Interviewer: How does an antibody grip a surface crowded with glutamates and lysines, where charged side chains are already well served by water and hydrophobic footholds are few? That is the problem at this largely helical site on a CdiI immunity protein domain-containing protein from Gammaproteobacteria.

The target sequence is: MKTEQICYLLSAYFHQDWSCEAPDPEGIMKLFAEKEQPETVMLLKKEFEEILNRGEELSEDFIYENDGYYCPSGVGLTVLQWFKKLHETL

The starting antibody Fv is: VH: QVQLVQSGAEVKKPGSSVKVSCKASGYTLTDDFIHWVRQAPGQGLEWIGVIDMEYGDKAYNQKFKGRATITADKSTSTAYMELSSLRSEDTAVYYCARVEDEDDTGNNLMDVWGQGTLVTVSS VL: QIQLTQSPSSLSASVGDRVTITCSASSSIRNLYWYQQKPGKAPKAWIYKGSILYSGVPSRFSGSGSGTDYTLTISSLQPEDFATYYCQQALSTGNTFGGGTKVEIK

In silico complex, binder last:
Amino acid sequence: MKTEQICYLLSAYFHQDWSCEAPDPEGIMKLFAEKEQPETVMLLKKEFEEILNRGEELSEDFIYENDGYYCPSGVGLTVLQWFKKLHETL
Amino acid sequence: QVQLVQSGAEVKKPGSSVKVSCKASGYTLTDDFIHWVRQAPGQGLEWIGVIDMEYGDKAYNQKFKGRATITADKSTSTAYMELSSLRSEDTAVYYCARVEDEDDTGNNLMDVWGQGTLVTVSS
Amino acid sequence: QIQLTQSPSSLSASVGDRVTITCSASSSIRNLYWYQQKPGKAPKAWIYKGSILYSGVPSRFSGSGSGTDYTLTISSLQPEDFATYYCQQALSTGNTFGGGTKVEIK
Repeated sequence: MKTEQICYLLSAYFHQDWSCEAPDPEGIMKLFAEKEQPETVMLLKKEFEEILNRGEELSEDFIYENDGYYCPSGVGLTVLQWFKKLHETL
Repeated sequence: QVQLVQSGAEVKKPGSSVKVSCKASGYTLTDDFIHWVRQAPGQGLEWIGVIDMEYGDKAYNQKFKGRATITADKSTSTAYMELSSLRSEDTAVYYCARVEDEDDTGNNLMDVWGQGTLVTVSS
Repeated sequence: QIQLTQSPSSLSASVGDRVTITCSASSSIRNLYWYQQKPGKAPKAWIYKGSILYSGVPSRFSGSGSGTDYTLTISSLQPEDFATYYCQQALSTGNTFGGGTKVEIK
């Protein structure tokens, strides 16, 4: 199971100052879709589908270990619930 | 070595449709993206769209959305592009081109091209 | 969509000349690609990520630039370099190509 594009999304778009670029994660996903190549967006959709279909719970350490600075539990979401919301924007 | 072999030249009347095929030889396309690009006589290159051969996800140049349909048959390693409501300005050579899925650097290079299919639209 | 403007649209040069082709984007881009196309043939991958030569491309070719301004340079033009060169950028909202630069050998 590949997570290369998920990790890129986390490190490059959900970086330490992400909230300066958009007011919420949906705004970040809009920037990603506007700035990235079609293959990158399509690969990200594929990776989200695979990880969500597996259904294995992820801790927030997955986000932080990939240099992401978003905390889904702060808004009452699990990591997989948050990934599902991100996938829905694509 | 990957080769892309396209269907033969076509002559069409305005208002009709054309469907061009692009088949991989010596390789299976299930892990690749196929782009479609056209070139009118004496003109430059114009991107039409892309398909993920494995999942069937598609993106189109907005200019062609509603007229172009890109499809894939991964069991035969063949991609298709159909253009409807043809006009004389659709006369062009239509190319398919591969981008390899396994490029983890985000490289979206069209590195293998088909030979091209001339589509002539005339009354 | 991002527009790519290539300059010049055509040029004639002698074998051994240094040739420079420019590609200007209407807004900043991260990755620029170059393709070589000979008459009657499909384009060939030539330079990717602005500066990296594709496999088999002679070392007399180079690419440079960032942001909006990119160049392709041939340090010592050879007869086999007669072709049209296209720049390309890729975004999910659409790939675009420059208008091409036709290089003719005197």

Designer: Every structure and binding outcome here is computed, and none is measured. H: and L: mark the binder's heavy and light chains, and unprefixed residues belong to the target. Numbering runs sequentially along each chain, following no antibody scheme. The parent sequence is the best design so far.

Interviewer: In CDR-L3, L:Ala90 rests against Gln37 in a target loop. What does L:A90S do?

Designer: The mutant is predicted to bind better and becomes the parent sequence. Serine keeps the packing and adds a hydrogen bond to Gln37. Its hydroxyl probably gives the glutamine a polar partner at little cost in space.

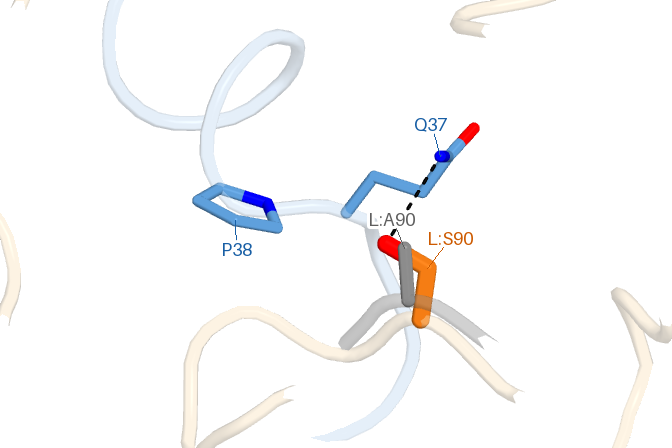
L:A90S beside Gln37 and Pro38, with the old side chain gray, the new one orange and target residues blue. Throughout, dashed lines are the polar contacts of just the one model drawn; only those that persist from model to model count as bonds in the text.

Interviewer: H:His35 in CDR-H1 hydrogen-bonds to Glu39. How does H:H35Y fare?

Designer: It underperforms in silico, so histidine stays. Tyrosine also hydrogen-bonds to Glu39 and packs against it, so the contacts don't explain the loss. The longer side chain may fit less comfortably.

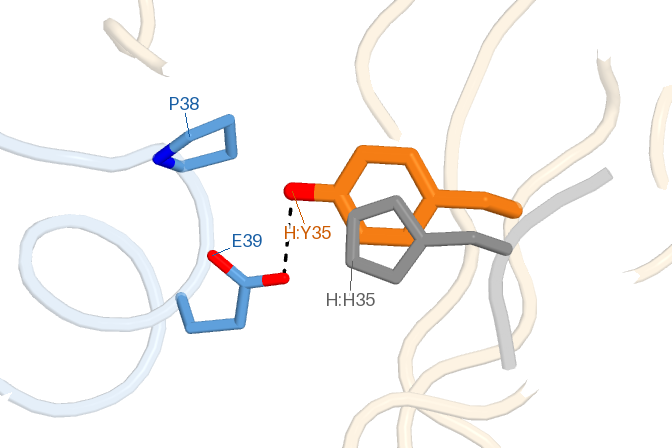
H:H35Y with Pro38 and Glu39.

Interviewer: In CDR-L1, L:Arg30 forms a salt bridge with Glu36 and hydrogen bonds with Tyr8 and Tyr13. What about L:R30K?

Designer: Predicted binding is about the same, and the parent sequence stands. Lysine loses Tyr13 but holds Glu36 and Tyr8, suggesting that either positive side chain serves.

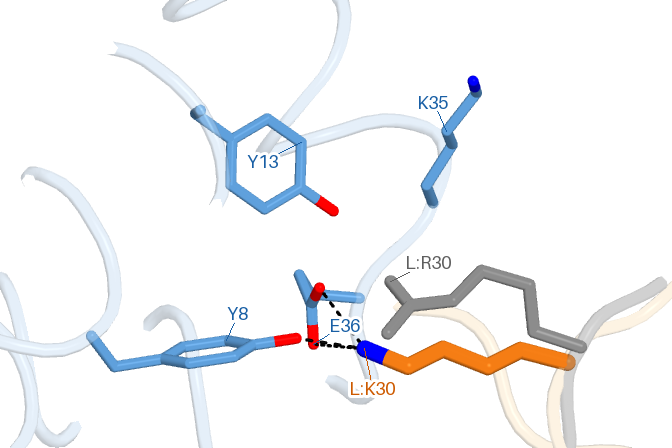
L:R30K among Tyr8, Tyr13 and Glu36.

Interviewer: H:Asn108 in CDR-H3 lies against Gln37 and Glu39. What happens with H:N108F?

Designer: Predicted binding is far stronger, and the substitution is carried forward. Phenylalanine keeps those neighbors and also reaches Thr40 and Leu43. The likely gain comes from shielding nonpolar surface from water, which a broad ring does better than a small amide.

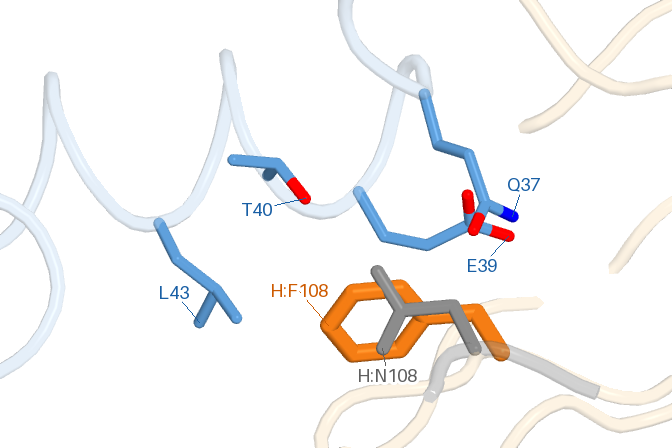
H:N108F with Gln37, Glu39, Thr40 and Leu43.

Interviewer: One mutant combines H:D57Y, H:D101Y and L:L91I. H:Asp57 in CDR-H2 touches Met42 and pairs with Lys45, H:Asp101 in CDR-H3 pairs with Lys46, and L:Leu91 in CDR-L3 leans on Lys35. What is the result?

Designer: By the model, it is about as likely to bind, and it isn't adopted. H:Tyr57 lies along Met42, Lys45 and Lys46 and hydrogen-bonds to Glu49, H:Tyr101 meets Leu43, and L:Ile91 only grazes the target. New packing may offset the lost salt bridges, but the effects can't be separated.

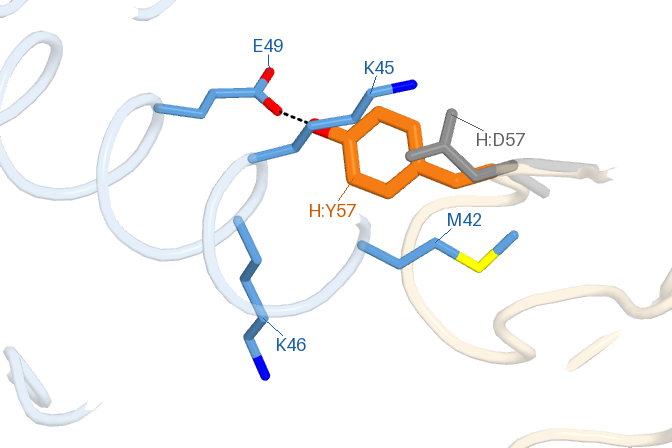
H:D57Y with Met42, Lys45, Lys46 and Glu49.

Interviewer: With H:Phe108 in place, L:Arg30 contacts Tyr8 and Glu36. How does L:R30K do in this background?

Designer: It is again predicted to be harmless, with no gain, so arginine remains. Lysine reproduces both the hydrogen bond and the salt bridge, which probably explains the tie.

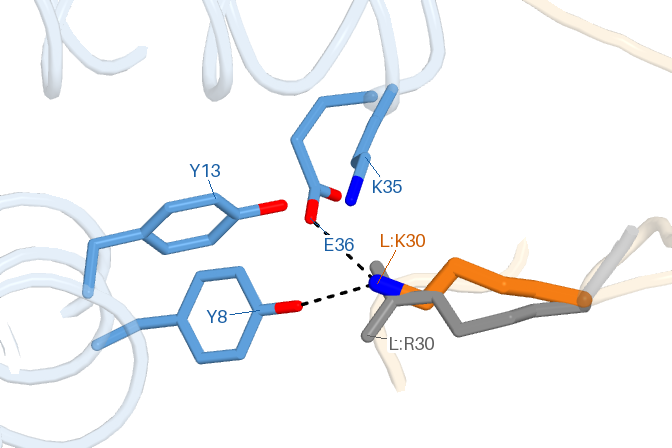
L:R30K near Tyr8, Tyr13, Lys35 and Glu36.

Interviewer: What about H:Y55R, L:N31G and L:Y33F together? H:Tyr55 in CDR-H2 touches Lys46 and hydrogen-bonds to Glu50. In CDR-L1, L:Asn31 just brushes Gln37, while L:Tyr33 packs against it and hydrogen-bonds to it.

Designer: Predicted binding hardly moves, and none is kept. H:Arg55 stays against Lys46 and pairs with Glu49, L:Gly31 makes no lasting contact, and L:Phe33 retains only the packing. Elsewhere, the H:Phe108 backbone gains a hydrogen bond to Gln37, and H:Asp52 loses its salt bridge to Lys46. Gains and losses plausibly cancel.

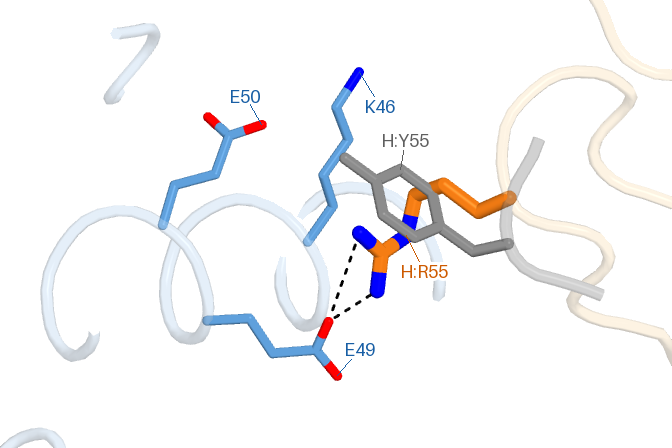
H:Y55R with Lys46, Glu49 and Glu50.

Interviewer: And L:Y33F alone, removing the hydroxyl from that ring beside Gln37?

Designer: It matches the parent sequence in silico, and tyrosine stays. The ring still rests on Gln37, and the H:Phe108 backbone again picks up a hydrogen bond there, perhaps compensating for the one lost.

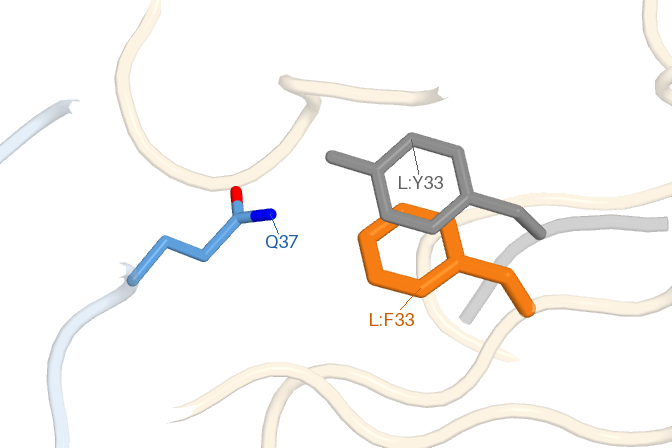
L:Y33F next to Gln37.

Interviewer: H:Glu54 in CDR-H2 and H:Asp101 both form salt bridges with Lys46, and L:Arg30 still holds Tyr8 and Glu36. What comes of combining H:E54D, H:D101P and L:R30K?

Designer: This mutant outperforms in silico, and all three substitutions enter the parent sequence. H:Asp54 keeps the bridge to Lys46, and L:Lys30 keeps arginine's partners. H:Pro101 gives up its bridge and only skims Leu43, while H:Tyr55 loses its bond to Glu50. Those contacts don't account for the gain. Proline might steady CDR-H3, or the shorter acid might lose less freedom on binding, but neither is isolated.

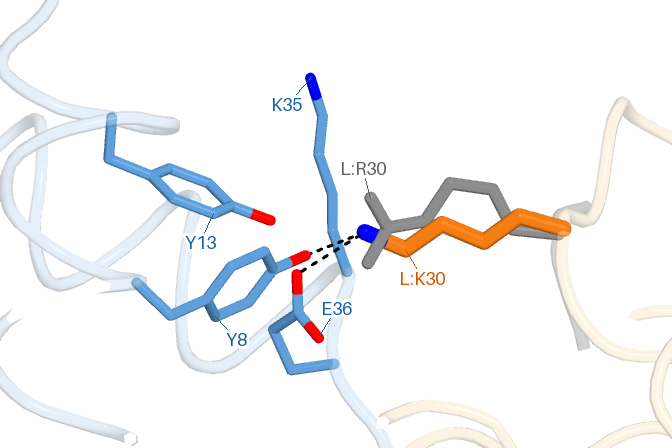
L:R30K, one of the combined substitutions, with Tyr8, Tyr13 and Glu36.

Interviewer: L:Leu91 sits against Lys35. What does L:L91S give?

Designer: It is predicted to bind worse, so leucine is retained. Serine leaves Lys35 and scarcely reaches Gln37 and Pro38. Contacts appear elsewhere, including a salt bridge from H:Asp31 to Lys46, but H:Val50 and H:Val99 lose their packing and L:Tyr33 its hydrogen bond. Since isoleucine also leaves Lys35 in a tolerated combination, hydrophobic bulk may matter more than that particular contact.

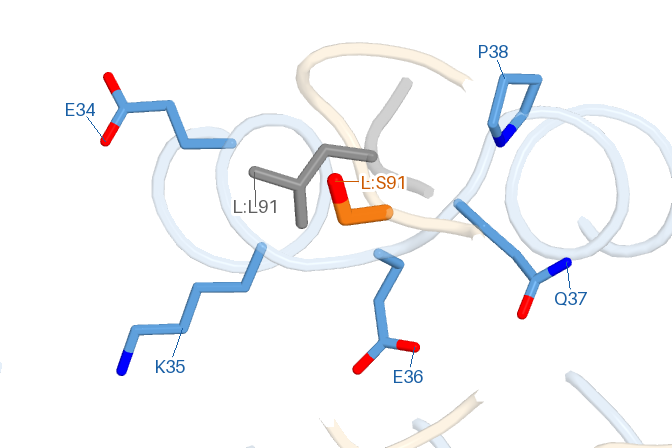
L:L91S beside the stretch from Glu34 to Pro38.

Interviewer: H:Phe33 in CDR-H1 contacts Glu39, Met42 and Leu43. How does H:F33K turn out?

Designer: The mutant is far less likely to bind, by the model, and is dropped. It has no reliable placement on the target, so new contacts can't be described. Presumably a flexible, charged chain cannot replace a ring over methionine and leucine, even with a glutamate nearby.

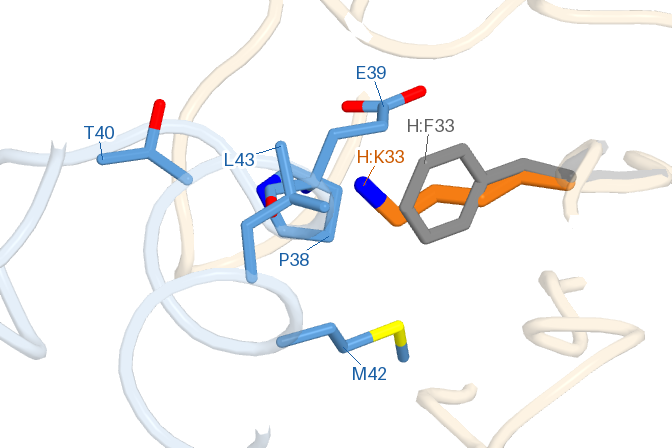
H:F33K laid onto the earlier design's pose, with Glu39, Met42 and Leu43.

Interviewer: H:Tyr55 now lies against Lys46 and Glu49, hydrogen-bonding to the latter. What about H:Y55F?

Designer: Predicted binding is essentially unchanged, as is the parent sequence. Phenylalanine packs against both residues without the hydrogen bond, so the hydroxyl seems dispensable.

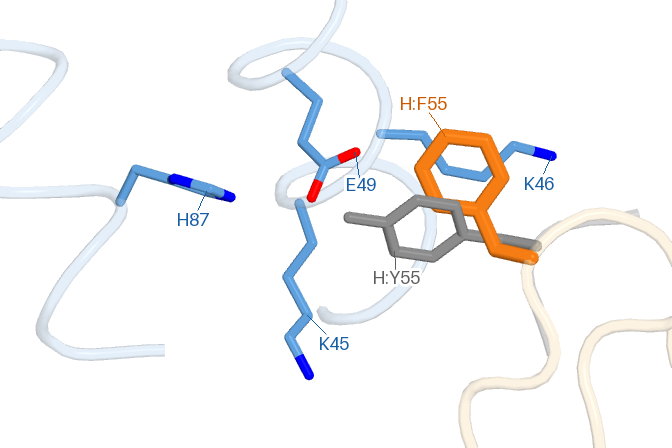
H:Y55F with Lys45, Lys46 and Glu49.

Interviewer: Consider H:D52R, H:D57N and L:S92I. In CDR-H2, H:Asp52 pairs with Lys46 and H:Asp57 with Lys45. L:Ser92 in CDR-L3 hydrogen-bonds to the backbones of Ala33 and Glu36 and touches Pro38 and Val41. What follows?

Designer: Predicted binding is far weaker, with no trustworthy bound arrangement, and the set is discarded. Arginine may repel Lys46, asparagine removes a complementary charge, and isoleucine may crowd the target backbone. Any of these could contribute.

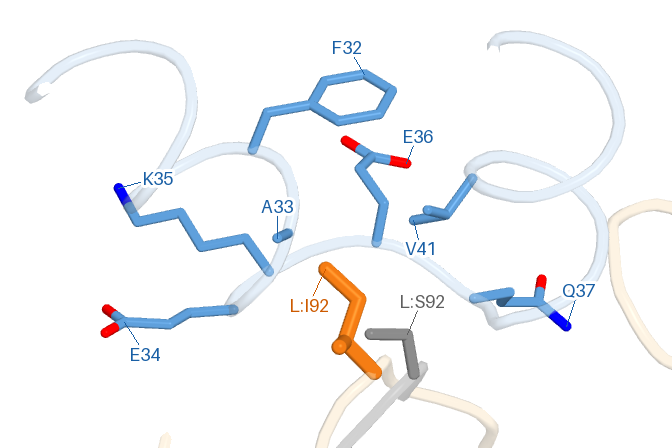
L:S92I laid onto the earlier design's pose, with Ala33, Glu36 and Val41.

Interviewer: H:Val50 in CDR-H2 touches Pro38. What does H:V50M change?

Designer: It performs about equally in silico, so valine stays. Methionine reaches Glu39 and Met42 as well as Pro38, but the cost of ordering a flexible chain may cancel the extra contact.

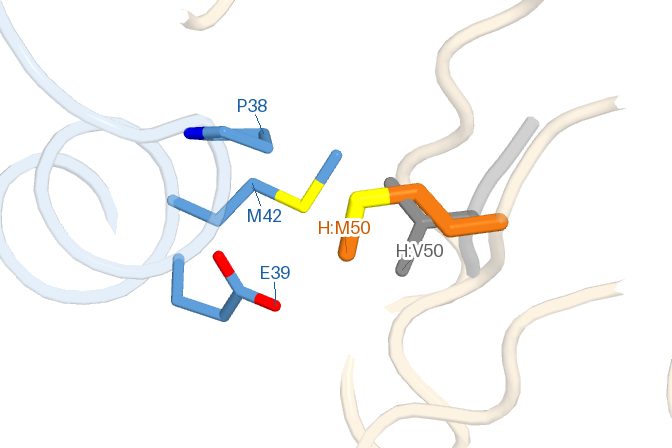
H:V50M with Pro38, Glu39 and Met42.

Interviewer: How about H:H35R, H:D103R and H:F108N? H:His35 bonds to Glu39, H:Asp103 in CDR-H3 sits against the like-charged Glu4, and H:Phe108 covers Gln37, Glu39 and Leu43.

Designer: The combination is predicted to be very harmful and is left behind. H:Arg35 pairs with Glu39 and bonds to Gln37, while H:Arg103 finds no stable partner. H:Asn108 contacts only Gln37, and the bridge from H:Asp57 to Lys45 disappears. Losing the ring is a plausible cause, given its earlier effect alone, though the arginines may share the blame.

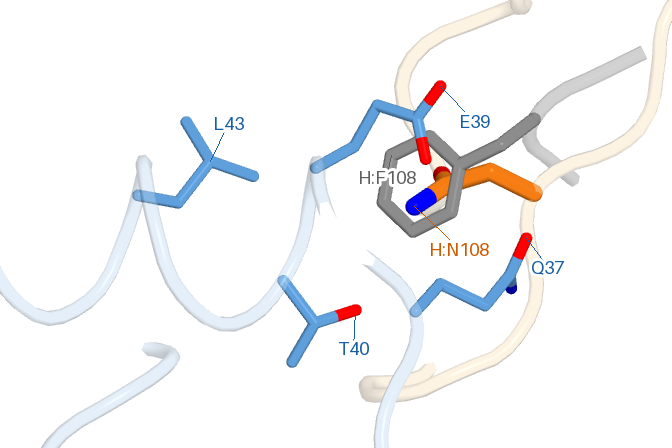
H:F108N with Gln37, Glu39, Thr40 and Leu43.

Interviewer: From that same phenylalanine against Gln37, Glu39 and Leu43, what does H:F108Y do?

Designer: It is predicted to bind about as well, and phenylalanine is kept. Tyrosine preserves those contacts and adds packing and a hydrogen bond at Thr40. The ring appears to supply the benefit, with the new bond perhaps just replacing one to water.

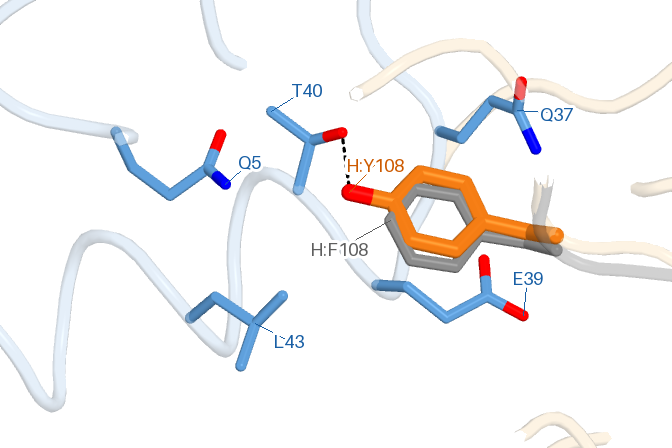
H:F108Y with Gln37, Glu39, Thr40 and Leu43.

Interviewer: Which design comes out best overall?

Designer: The one carrying H:E54D, H:D101P, H:N108F, L:R30K and L:A90S. It is predicted to bind far better than the start, with a confidently modelled interface.

Its sequence is: VH: QVQLVQSGAEVKKPGSSVKVSCKASGYTLTDDFIHWVRQAPGQGLEWIGVIDMDYGDKAYNQKFKGRATITADKSTSTAYMELSSLRSEDTAVYYCARVEPEDDTGNFLMDVWGQGTLVTVSS VL: QIQLTQSPSSLSASVGDRVTITCSASSSIKNLYWYQQKPGKAPKAWIYKGSILYSGVPSRFSGSGSGTDYTLTISSLQPEDFATYYCQQSLSTGNTFGGGTKVEIK

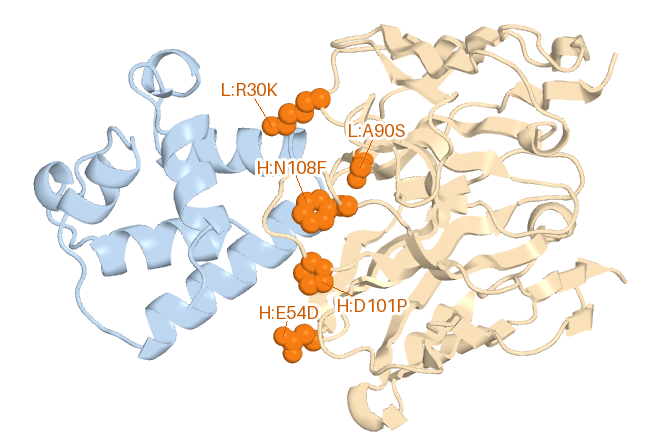
The whole final complex, with the target pale blue, the binder pale orange and side chains that differ from the start as orange spheres.

Interviewer: So what does this target want from a binder?

Designer: The predictions favor aromatic rings over the helical patch around Glu39 and Leu43, supplied by H:Phe33 and H:Phe108, with tyrosine also serving at the latter. Nearby, they favor compact polar partners: L:Ser90 for Gln37 and H:His35 for Glu39. The favored design also sets L:Ser92 against the target backbone and matches the surrounding charges, with H:Asp52, H:Asp54 and H:Asp57 facing Lys45 and Lys46, and L:Lys30 facing Glu36, where arginine does equally well.

They argue against lysine in place of H:Phe33, tyrosine in place of H:His35 and serine in place of L:Leu91. Reversing a CDR-H2 charge or enlarging L:Ser92 looks risky, though that evidence comes only from a combined mutant. Extra contacts alone, as with H:Met50 or H:Tyr108, need not strengthen predicted binding.